# Reshaping a nanobody interface, one mutant at a time

The target is a bacterial type II toxin–antitoxin system toxin of the PemK/MazF family, and the binder is a nanobody (VHH).

Target sequence: MQRGEIWWYEHPRAGRRPFLILTRNEALPVLIQVLAVPATRTIRGIPTEVALGRADGMPSSCCLTLDNLATIRSALCTTRITQLSPRRMQEVCAALVVATACSIA

Starting nanobody, the first template: QVQLQESGGGLVQPGGSLRLSCTASESIFDLDSMGWYRQISGKERELVARIGAWDDRIDYSDSVKGRFTITRDNTKNTVYLQMNSLKRGDTAVYYCNAESEDYGVRRSIWGQGTQVTVSS

Backbone model:
């Protein structure tokens, strides 16, 4: 598991949904819960979304929803789907800045 | 509000077949899965079959593998359960279920249930 990878997250009673891993690489081996964002198939076109598709390695058109930043149990991430490029990760970080109103001045 | 409407339950002899249908009143926002649970009298509700919305992954309980088949028709917001080689132990109330998320809030939607009785 590395930052920028998208994994199937196995919810015990709901099936599985893709999540992008955001936690920094040096923390991933030691954390039980990691920072991640879900994918959704409902695309609204708002600045906190990053549209993904088959070119990114996704099984279908979707978007990441940075407003839904969460902690998830890494043990429930069972299968890697893809890894986003550095350029796509820059888009994710820009959307996260919008979602959190955090900036580096 | 999304409602699930089940149909196809009834009385059938052992070895017979039934086809359950479950239709959502509208498209379910950000669906994770649809499926069927059952409650055998005196027992807790248990998974029968589930089909994932992100992929075509299907989960069956061991007791129904090879006899039941779940399918989904996205054009009709409908999931079906084909129940073959029915046994007396399959007698239960069958509930349709849908699992979704709305901006990080998980939603679990249930039908009213349909009785399946396997008796000679």

Every structure and every effect on binding described here was computed; none was measured in a laboratory.

## CDR1 against the target's A14 and R41–R44 stretches

The first mutant carried S33→R in CDR1. It was predicted to bind much more weakly than the template, so S33 was kept. In the template, the small S33 side chain hydrogen-bonded to the backbone of the target's A14. With arginine there, the model gave no trustworthy placement for the residue, so no new contact can be read from it. One inference is that a much longer side chain did not fit while its neighbours stayed as they were.

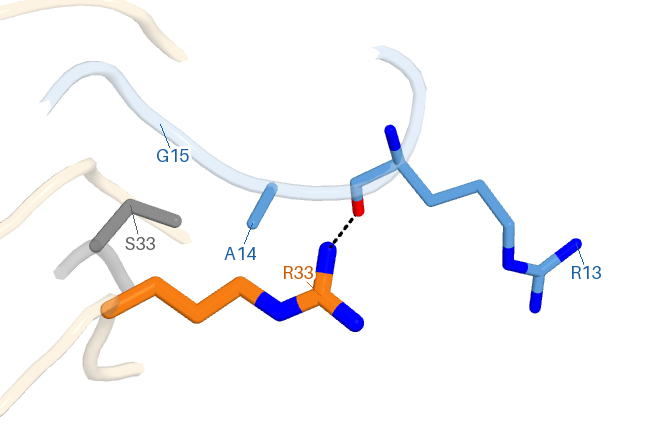
S33→R near the target's R13, A14 and G15, with the old side chain gray, the new one orange and the target's residues blue. Dashes in these pictures mark polar contacts in a single prediction; the discussion ignores those that don't recur across predictions.

Next came F29→Y, also in CDR1. Predicted binding was essentially unchanged, and the template stayed as it was. F29 had packed against the target's T42. Y29 kept that contact and added packing and a hydrogen bond to the target's R44, which tyrosine's hydroxyl makes possible. Elsewhere, the binder's R50 gained packing on A14 of the target, while S33 lost its hydrogen bond there. The gains and the loss may simply have offset each other.

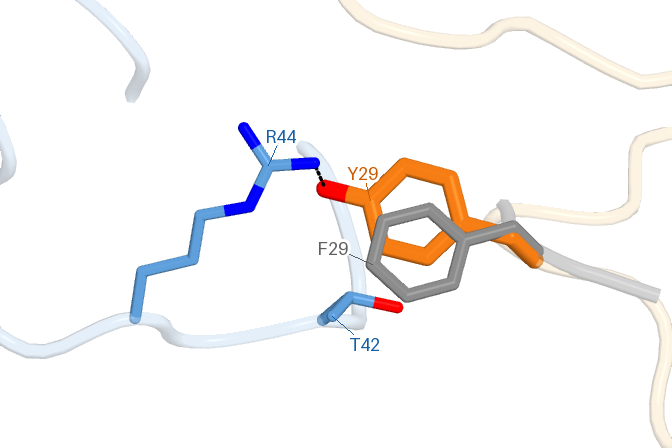
F29→Y beside the target's T42 and R44.

The third mutant combined L31→K in CDR1 with A53→E and D55→Y in CDR2. Predicted binding was much weaker than the template's, and none of the three was carried forward. In the template, L31 hydrogen-bonded through its backbone to the target's R41, A53 only grazed that same arginine, and D55 packed on the target's W8 and formed a salt bridge with its R16. None of the new residues was placed reliably. Losing D55's negative charge opposite R16 is a plausible contributor, but with three substitutions together the blame cannot be assigned.

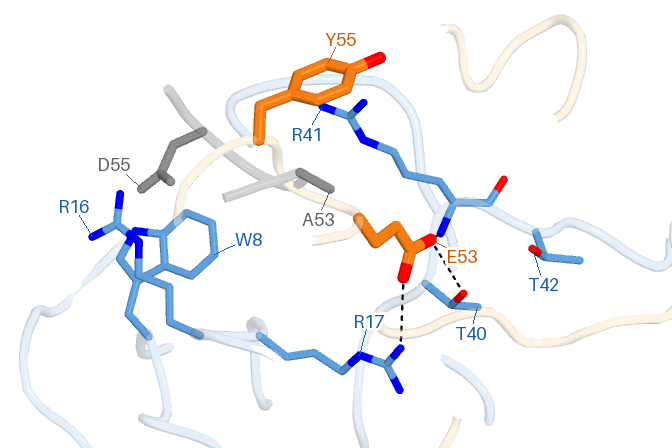
A53→E and D55→Y among the target's W8, R16, R17, T40, R41 and T42.

L31→F was then tried by itself. This mutant was predicted to bind more weakly, and L31 was retained. The backbone hydrogen bond to the target's R41 disappeared, and F31 made only slight contact with the target's R17. The whole binder also shifted: F29 lost its packing on T42, and D30 lost both its salt bridge with R17 and its packing on T40, all target residues. A new hydrogen bond from the binder's Y103 to the target's N68 did not make up the difference in the prediction. The likely reason is that the bulkier ring disturbed contacts around it.

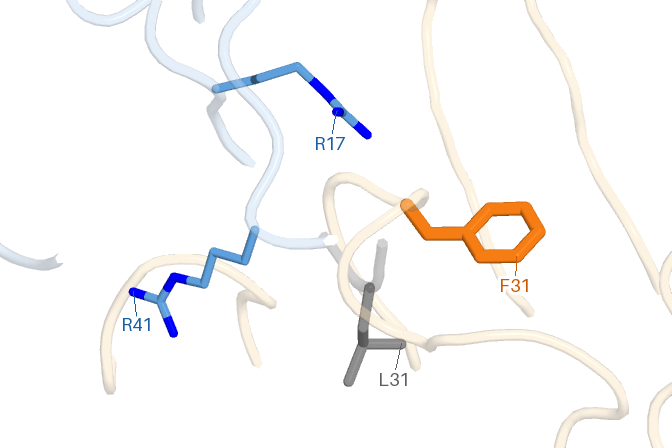
L31→F near the target's R17 and R41.

## R106 in CDR3 and D55 in CDR2

The following mutant replaced a CDR3 residue, R106→F. It was expected to bind more weakly than the template, which therefore did not change. R106 had packed on the target's H11; F106 packed on both H11 and A14, so the local contact actually grew. The losses lay in CDR1, where F29 no longer packed on the target's T42, and D30 gave up its salt bridge with R17 and its packing on T40 for a hydrogen bond to T42. Loss of that charge pairing may have outweighed the extra aromatic packing.

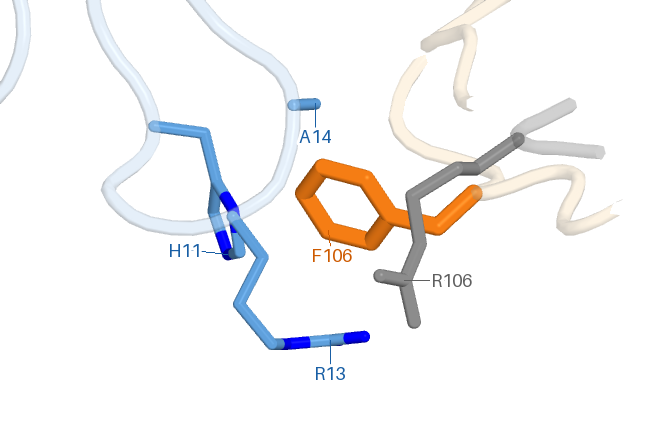
R106→F near the target's H11, R13 and A14, with the old binder laid onto the new pose.

D55→N changed a single CDR2 side chain to one of nearly the same size but without its charge. The mutant was predicted to bind much more weakly, and D55 remained in the template. The aspartate had packed on the target's W8 and formed a salt bridge with R16. Asparagine cannot form that salt bridge, and the model found no dependable position for it. Because the two side chains are so alike in size, the missing negative charge is the most natural explanation.

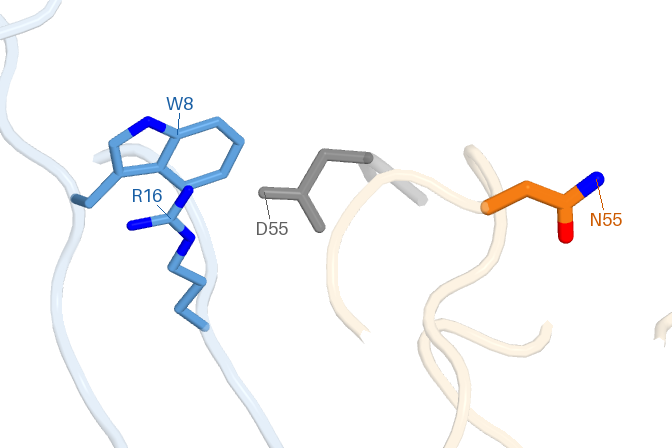
D55→N near the target's W8 and R16, with the mutant laid onto the earlier pose.

R106→Y returned to the CDR3 position. Predicted binding was again weaker than the template's, and R106 stayed. Y106 still packed on the target's H11, so the substituted residue itself lost little. Other contacts disappeared: L31's backbone hydrogen bond to R41, S33's hydrogen bond to the backbone of A14, and the salt bridge between the binder's E101 and the target's R17. The change at position 106 does not directly explain these distant losses, though together they are consistent with the weaker prediction.

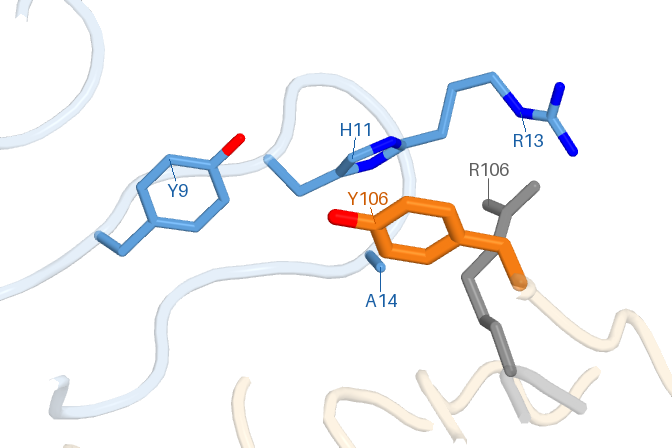
R106→Y near the target's Y9, H11, R13 and A14.

## S33 in CDR1 and W54 in CDR2

S33→D placed a negative charge where the small serine had been. Like the arginine mutant at this position, it was predicted to bind much more weakly, and the template kept S33. The serine's hydrogen bond to the backbone of the target's A14 could not be shown to survive, since D33 had no reliable placement. Aspartate is larger than serine as well as charged, and either property could have been unwelcome here.

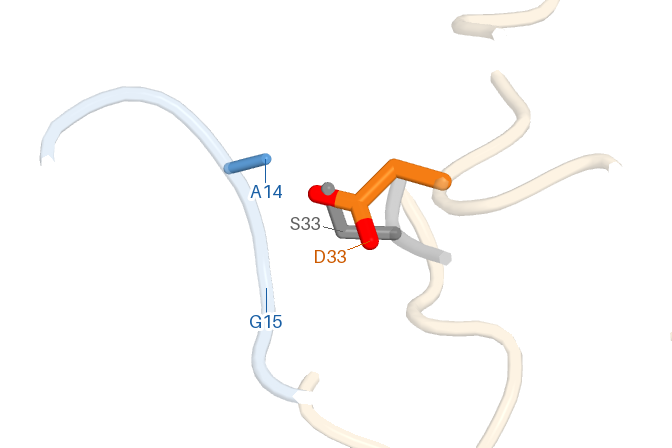
S33→D near the target's A14 and G15.

W54→F trimmed the largest aromatic side chain of CDR2. Predicted binding was weaker, so W54 was kept. The tryptophan had packed across the target's W8, R17, P18, A39, T40, R41 and C62. Phenylalanine held all of these except R17 and gained a backbone hydrogen bond to R41. The binder's R50 also gained packing on the target's A14, but D30's packing on T40, L31's backbone bond to R41 and S33's bond to A14 were lost. The smaller aromatic surface probably filled this broad site less completely.

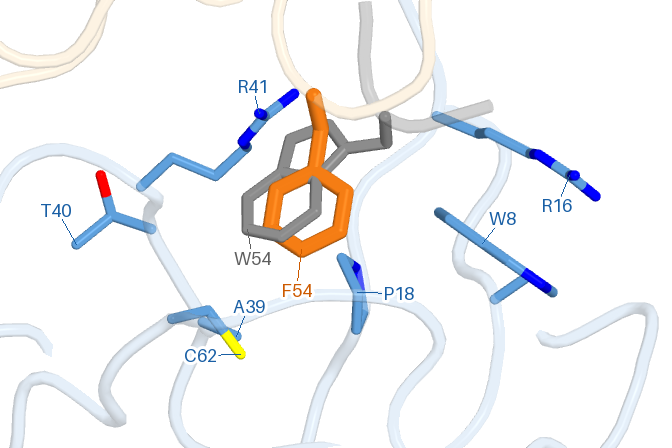
W54→F among the target's W8, R16, P18, A39, T40, R41 and C62.

## F29, S33, D55 and R57

Another mutant joined F29→I in CDR1 to D55→N and R57→G in CDR2. It was predicted to bind much more weakly than the template, and all three original residues stayed. F29 had packed on the target's T42, D55 had paired with R16, and R57 had formed a salt bridge with E10 while sitting close to the like-charged R16. None of the replacements was positioned with confidence. D55→N alone had already given a similarly poor prediction, so this result says little about isoleucine at 29 or glycine at 57.

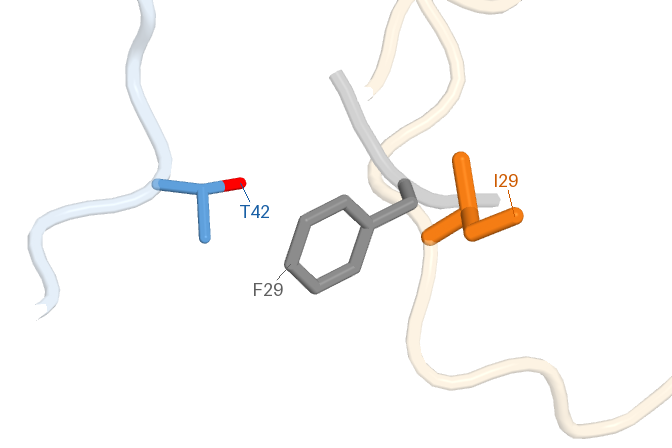
F29→I near the target's T42, with the mutant laid onto the earlier pose.

S33→N offered a polar, uncharged side chain in place of serine. This mutant too was predicted to bind much more weakly, leaving S33 in the template. Asparagine can form hydrogen bonds, yet no trustworthy contact replaced the one between S33 and the backbone of the target's A14. As asparagine carries no charge, charge alone cannot account for the failures here. Size is the simpler inference, at least with the rest of this template unchanged.

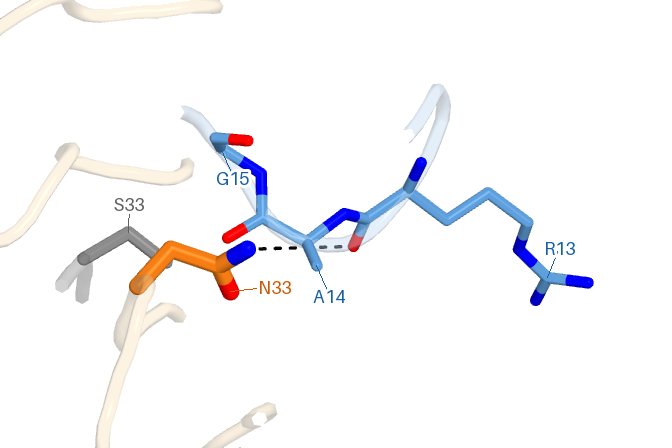
S33→N near the target's R13, A14 and G15.

D55→E preserved the negative charge but lengthened the side chain. Predicted binding was much weaker, and the aspartate was retained. In the template, D55 both packed on the target's W8 and formed a salt bridge with R16. Glutamate could in principle pair with that arginine, but the model did not place it reliably. Read beside D55→N, this suggests that the position called for both a negative charge and a short side chain.

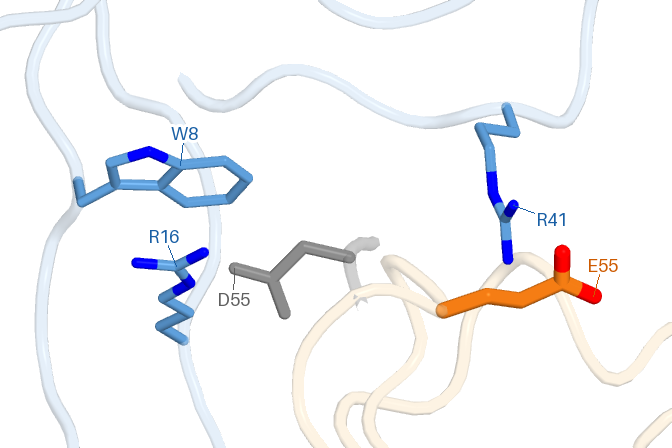
D55→E near the target's W8, R16 and R41.

## A53 and D30 around the target's R41

A53→G removed the small methyl side chain from a CDR2 residue that had only grazed the target's R41. The mutant was predicted to bind more tightly, and it became the new template. G53 formed a backbone hydrogen bond to R41. Farther away, Y103 in CDR3 gained packing on the target's E49 and hydrogen bonds to E49 and T65. Glycine's lack of a side chain may have let the backbone approach R41 more freely; the gains at Y103 are not explained by the substitution itself.

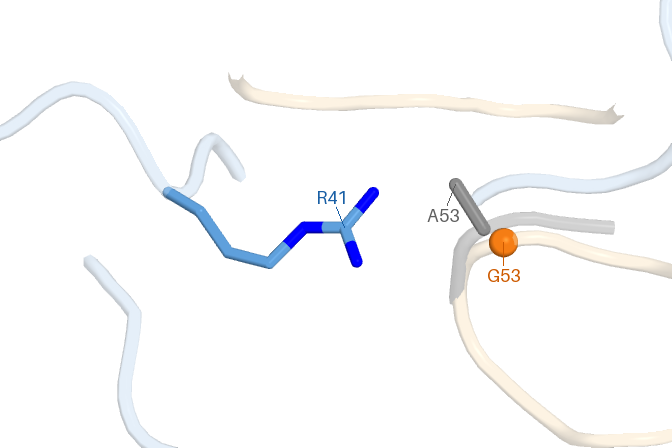
A53→G near the target's R41.

D30→E was tested on the G53 template. It was predicted to bind much more weakly, so D30 stayed. In this template, D30 formed salt bridges with the target's R17 and R41, hydrogen-bonded to T40 and to the backbone of R41, and also bonded to R17 through its own backbone. E30 kept the R17 contacts and gained hydrogen bonds to T42, but lost the salt bridge with R41 and the hydrogen bond to T40. In CDR3, E101 also lost its salt bridge with R17. The longer side chain may have disturbed a compact set of polar contacts, though so many survived that the size of the drop is only partly explained.

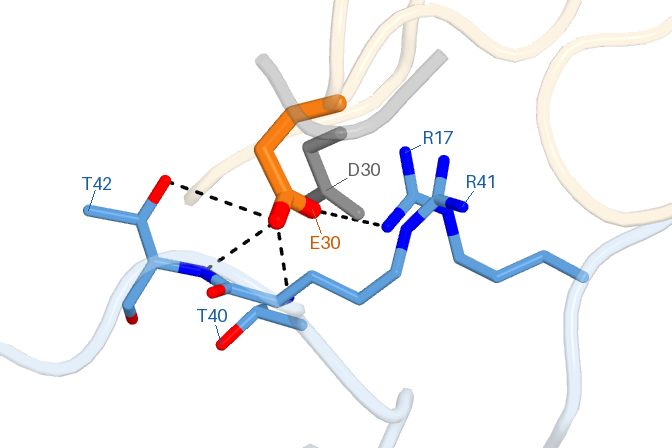
D30→E among the target's R17, T40, R41 and T42.

## CDR1 and CDR3 together, then D55

The next mutant combined F29→L and S33→R in CDR1 with R106→W in CDR3. It was predicted to bind more tightly than the G53 template and replaced it. L29 formed a backbone hydrogen bond to the target's R41 and packed on it. R33 hydrogen-bonded to the backbone of P12 and R13 and packed on A14. W106 packed on the target's Y9, E10, H11 and A14, where R106 had only brushed H11 and A14. Among the losses were D30's salt bridge with R41 and L31's backbone bond to the same residue. Tryptophan's broad aromatic surface plausibly helped, but the three substitutions were not separated, and S33→R had fared badly alone in the starting template.

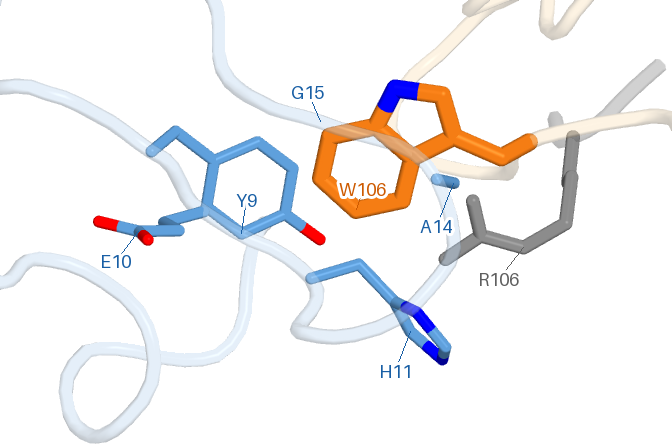
R106→W among the target's Y9, E10, H11, A14 and G15, with the old binder laid onto the new pose.

D55→R reversed the charge at the CDR2 position on this updated template. Predicted binding was much weaker, and D55 was kept once more. The aspartate was packing on the target's W8 and R16 and holding its salt bridge with R16. Arginine had no reliable placement. Two positive charges repel, so putting one opposite R16 is a likely reason for the poor prediction.

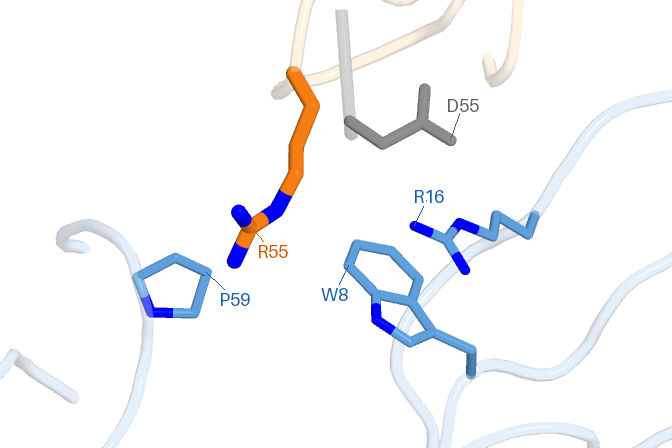
D55→R near the target's W8, R16 and P59, with the mutant laid onto the earlier pose.

## CDR3 and the edge of CDR2

S108→L altered a CDR3 residue with no steady contact with the target. The mutant was nevertheless predicted to bind much more weakly, and S108 remained. L108 made no steady contact either. R33 gained a hydrogen bond to the backbone of the target's A14, but D30 lost its packing on R41, and E101 lost its packing and salt bridge with R17. The effect therefore appears indirect, perhaps because a larger, greasy side chain disturbed the loop; the contacts do not settle the matter.

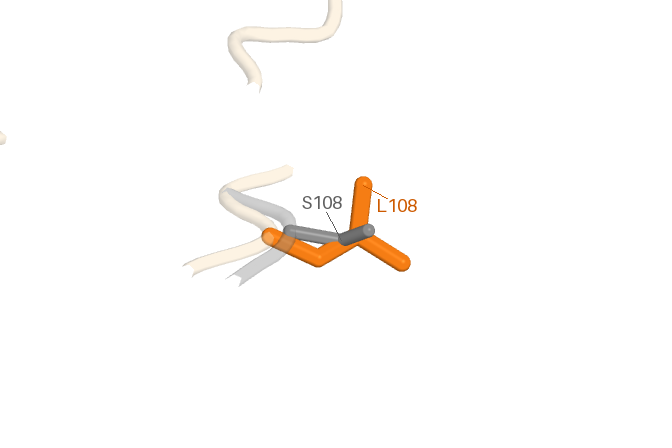
S108→L in CDR3, with the old binder laid onto the new pose and no target residue close enough to be drawn.

E99→Y exchanged a charged CDR3 side chain for an aromatic one. This mutant was predicted to bind more tightly and became the template. E99 had packed on the target's A14; Y99 packed on both R13 and A14. R33 gained a backbone-to-backbone hydrogen bond with A14, R57 packed on R16, and E101 packed on P38. Against that, Y103 lost its packing on A70, G104 its backbone hydrogen bond to Y9, and W106 its packing on E10. The larger aromatic surface of Y99 is a reasonable explanation for the net gain.

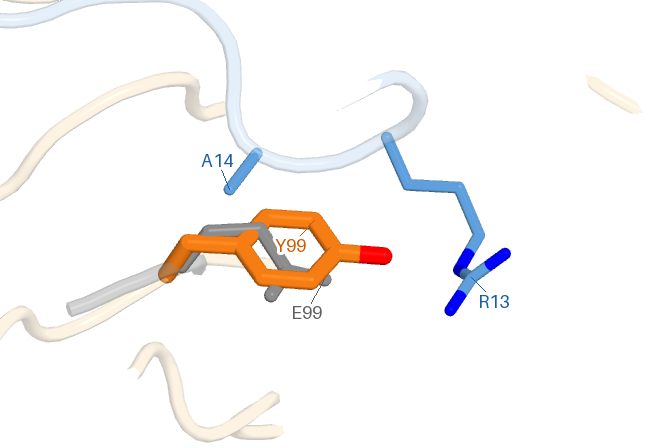
E99→Y near the target's R13 and A14.

D55→W put a large, uncharged aromatic residue at the CDR2 position. It was predicted to bind much more weakly, and D55 stayed. The template's packing on the target's W8 and R16, and its salt bridge with R16, had no dependable replacement. Tryptophan cannot supply the negative charge, and it is far bulkier than aspartate.

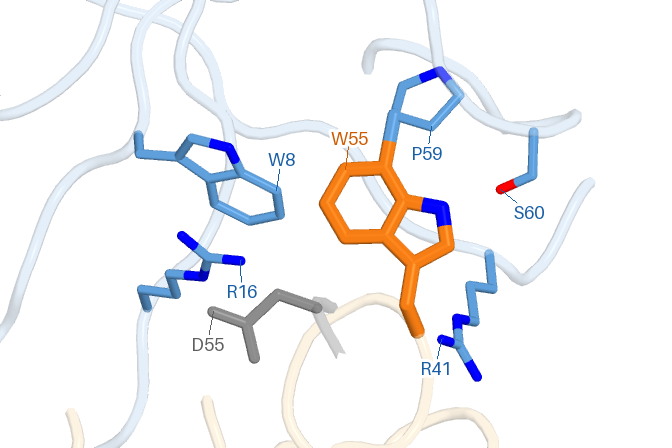
D55→W near the target's W8, R16, R41, P59 and S60.

The best design overall was thus the E99→Y mutant, which also carried F29→L, S33→R, A53→G and R106→W. Its predicted binding was far stronger than that of the starting nanobody, and its interface was modelled with confidence.

Final nanobody sequence: QVQLQESGGGLVQPGGSLRLSCTASESILDLDRMGWYRQISGKERELVARIGGWDDRIDYSDSVKGRFTITRDNTKNTVYLQMNSLKRGDTAVYYCNAYSEDYGVWRSIWGQGTQVTVSS

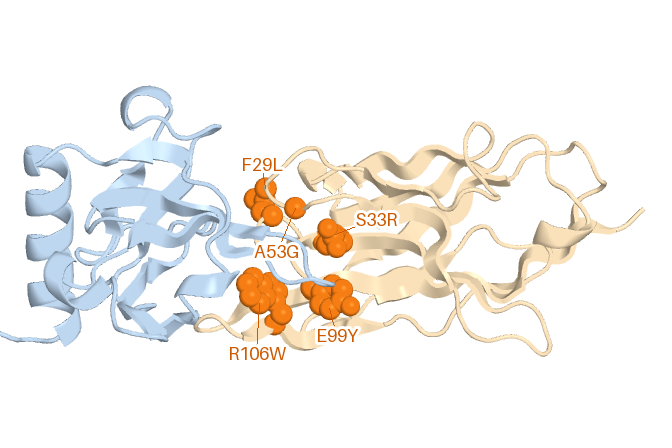
The whole final complex, with the target pale blue, the binder pale orange and the side chains that differ from the start shown as orange spheres.

## What this target wants from a binder

The predictions favor short acidic side chains facing the target's arginines. D55 is the clearest case: asparagine, glutamate, arginine and tryptophan each failed there alone, so both its charge and its length appear to matter beside R16 and W8. D30, which reaches R17, T40, R41 and T42, also did better as aspartate than as glutamate. D32 pairs with R17 in the final model, but it was never varied.

Position 54 favors a broad aromatic: tryptophan spans the surface from W8 to C62, and phenylalanine was predicted to be weaker. Glycine at 53 is favored where the backbone meets R41. Near R13 and A14, tyrosine at 99 was preferred to glutamate.

Position 106 needs more caution. Phenylalanine and tyrosine did worse than arginine in the starting template, while tryptophan came with an improvement only alongside L29 and R33. Likewise, arginine at 33 is supported only in that company; arginine, aspartate and asparagine all failed there alone in the starting template. Leucine at 29 has the same limit, and tyrosine there made no real difference.

The predictions advise against changing D55, lengthening D30, shrinking W54 or placing phenylalanine at 31. They also warn against assuming that a residue without target contacts is free to change, since leucine at 108 was costly. R57, which pairs with the target's E10, is best left alone for now, because its only substitution came bundled with others.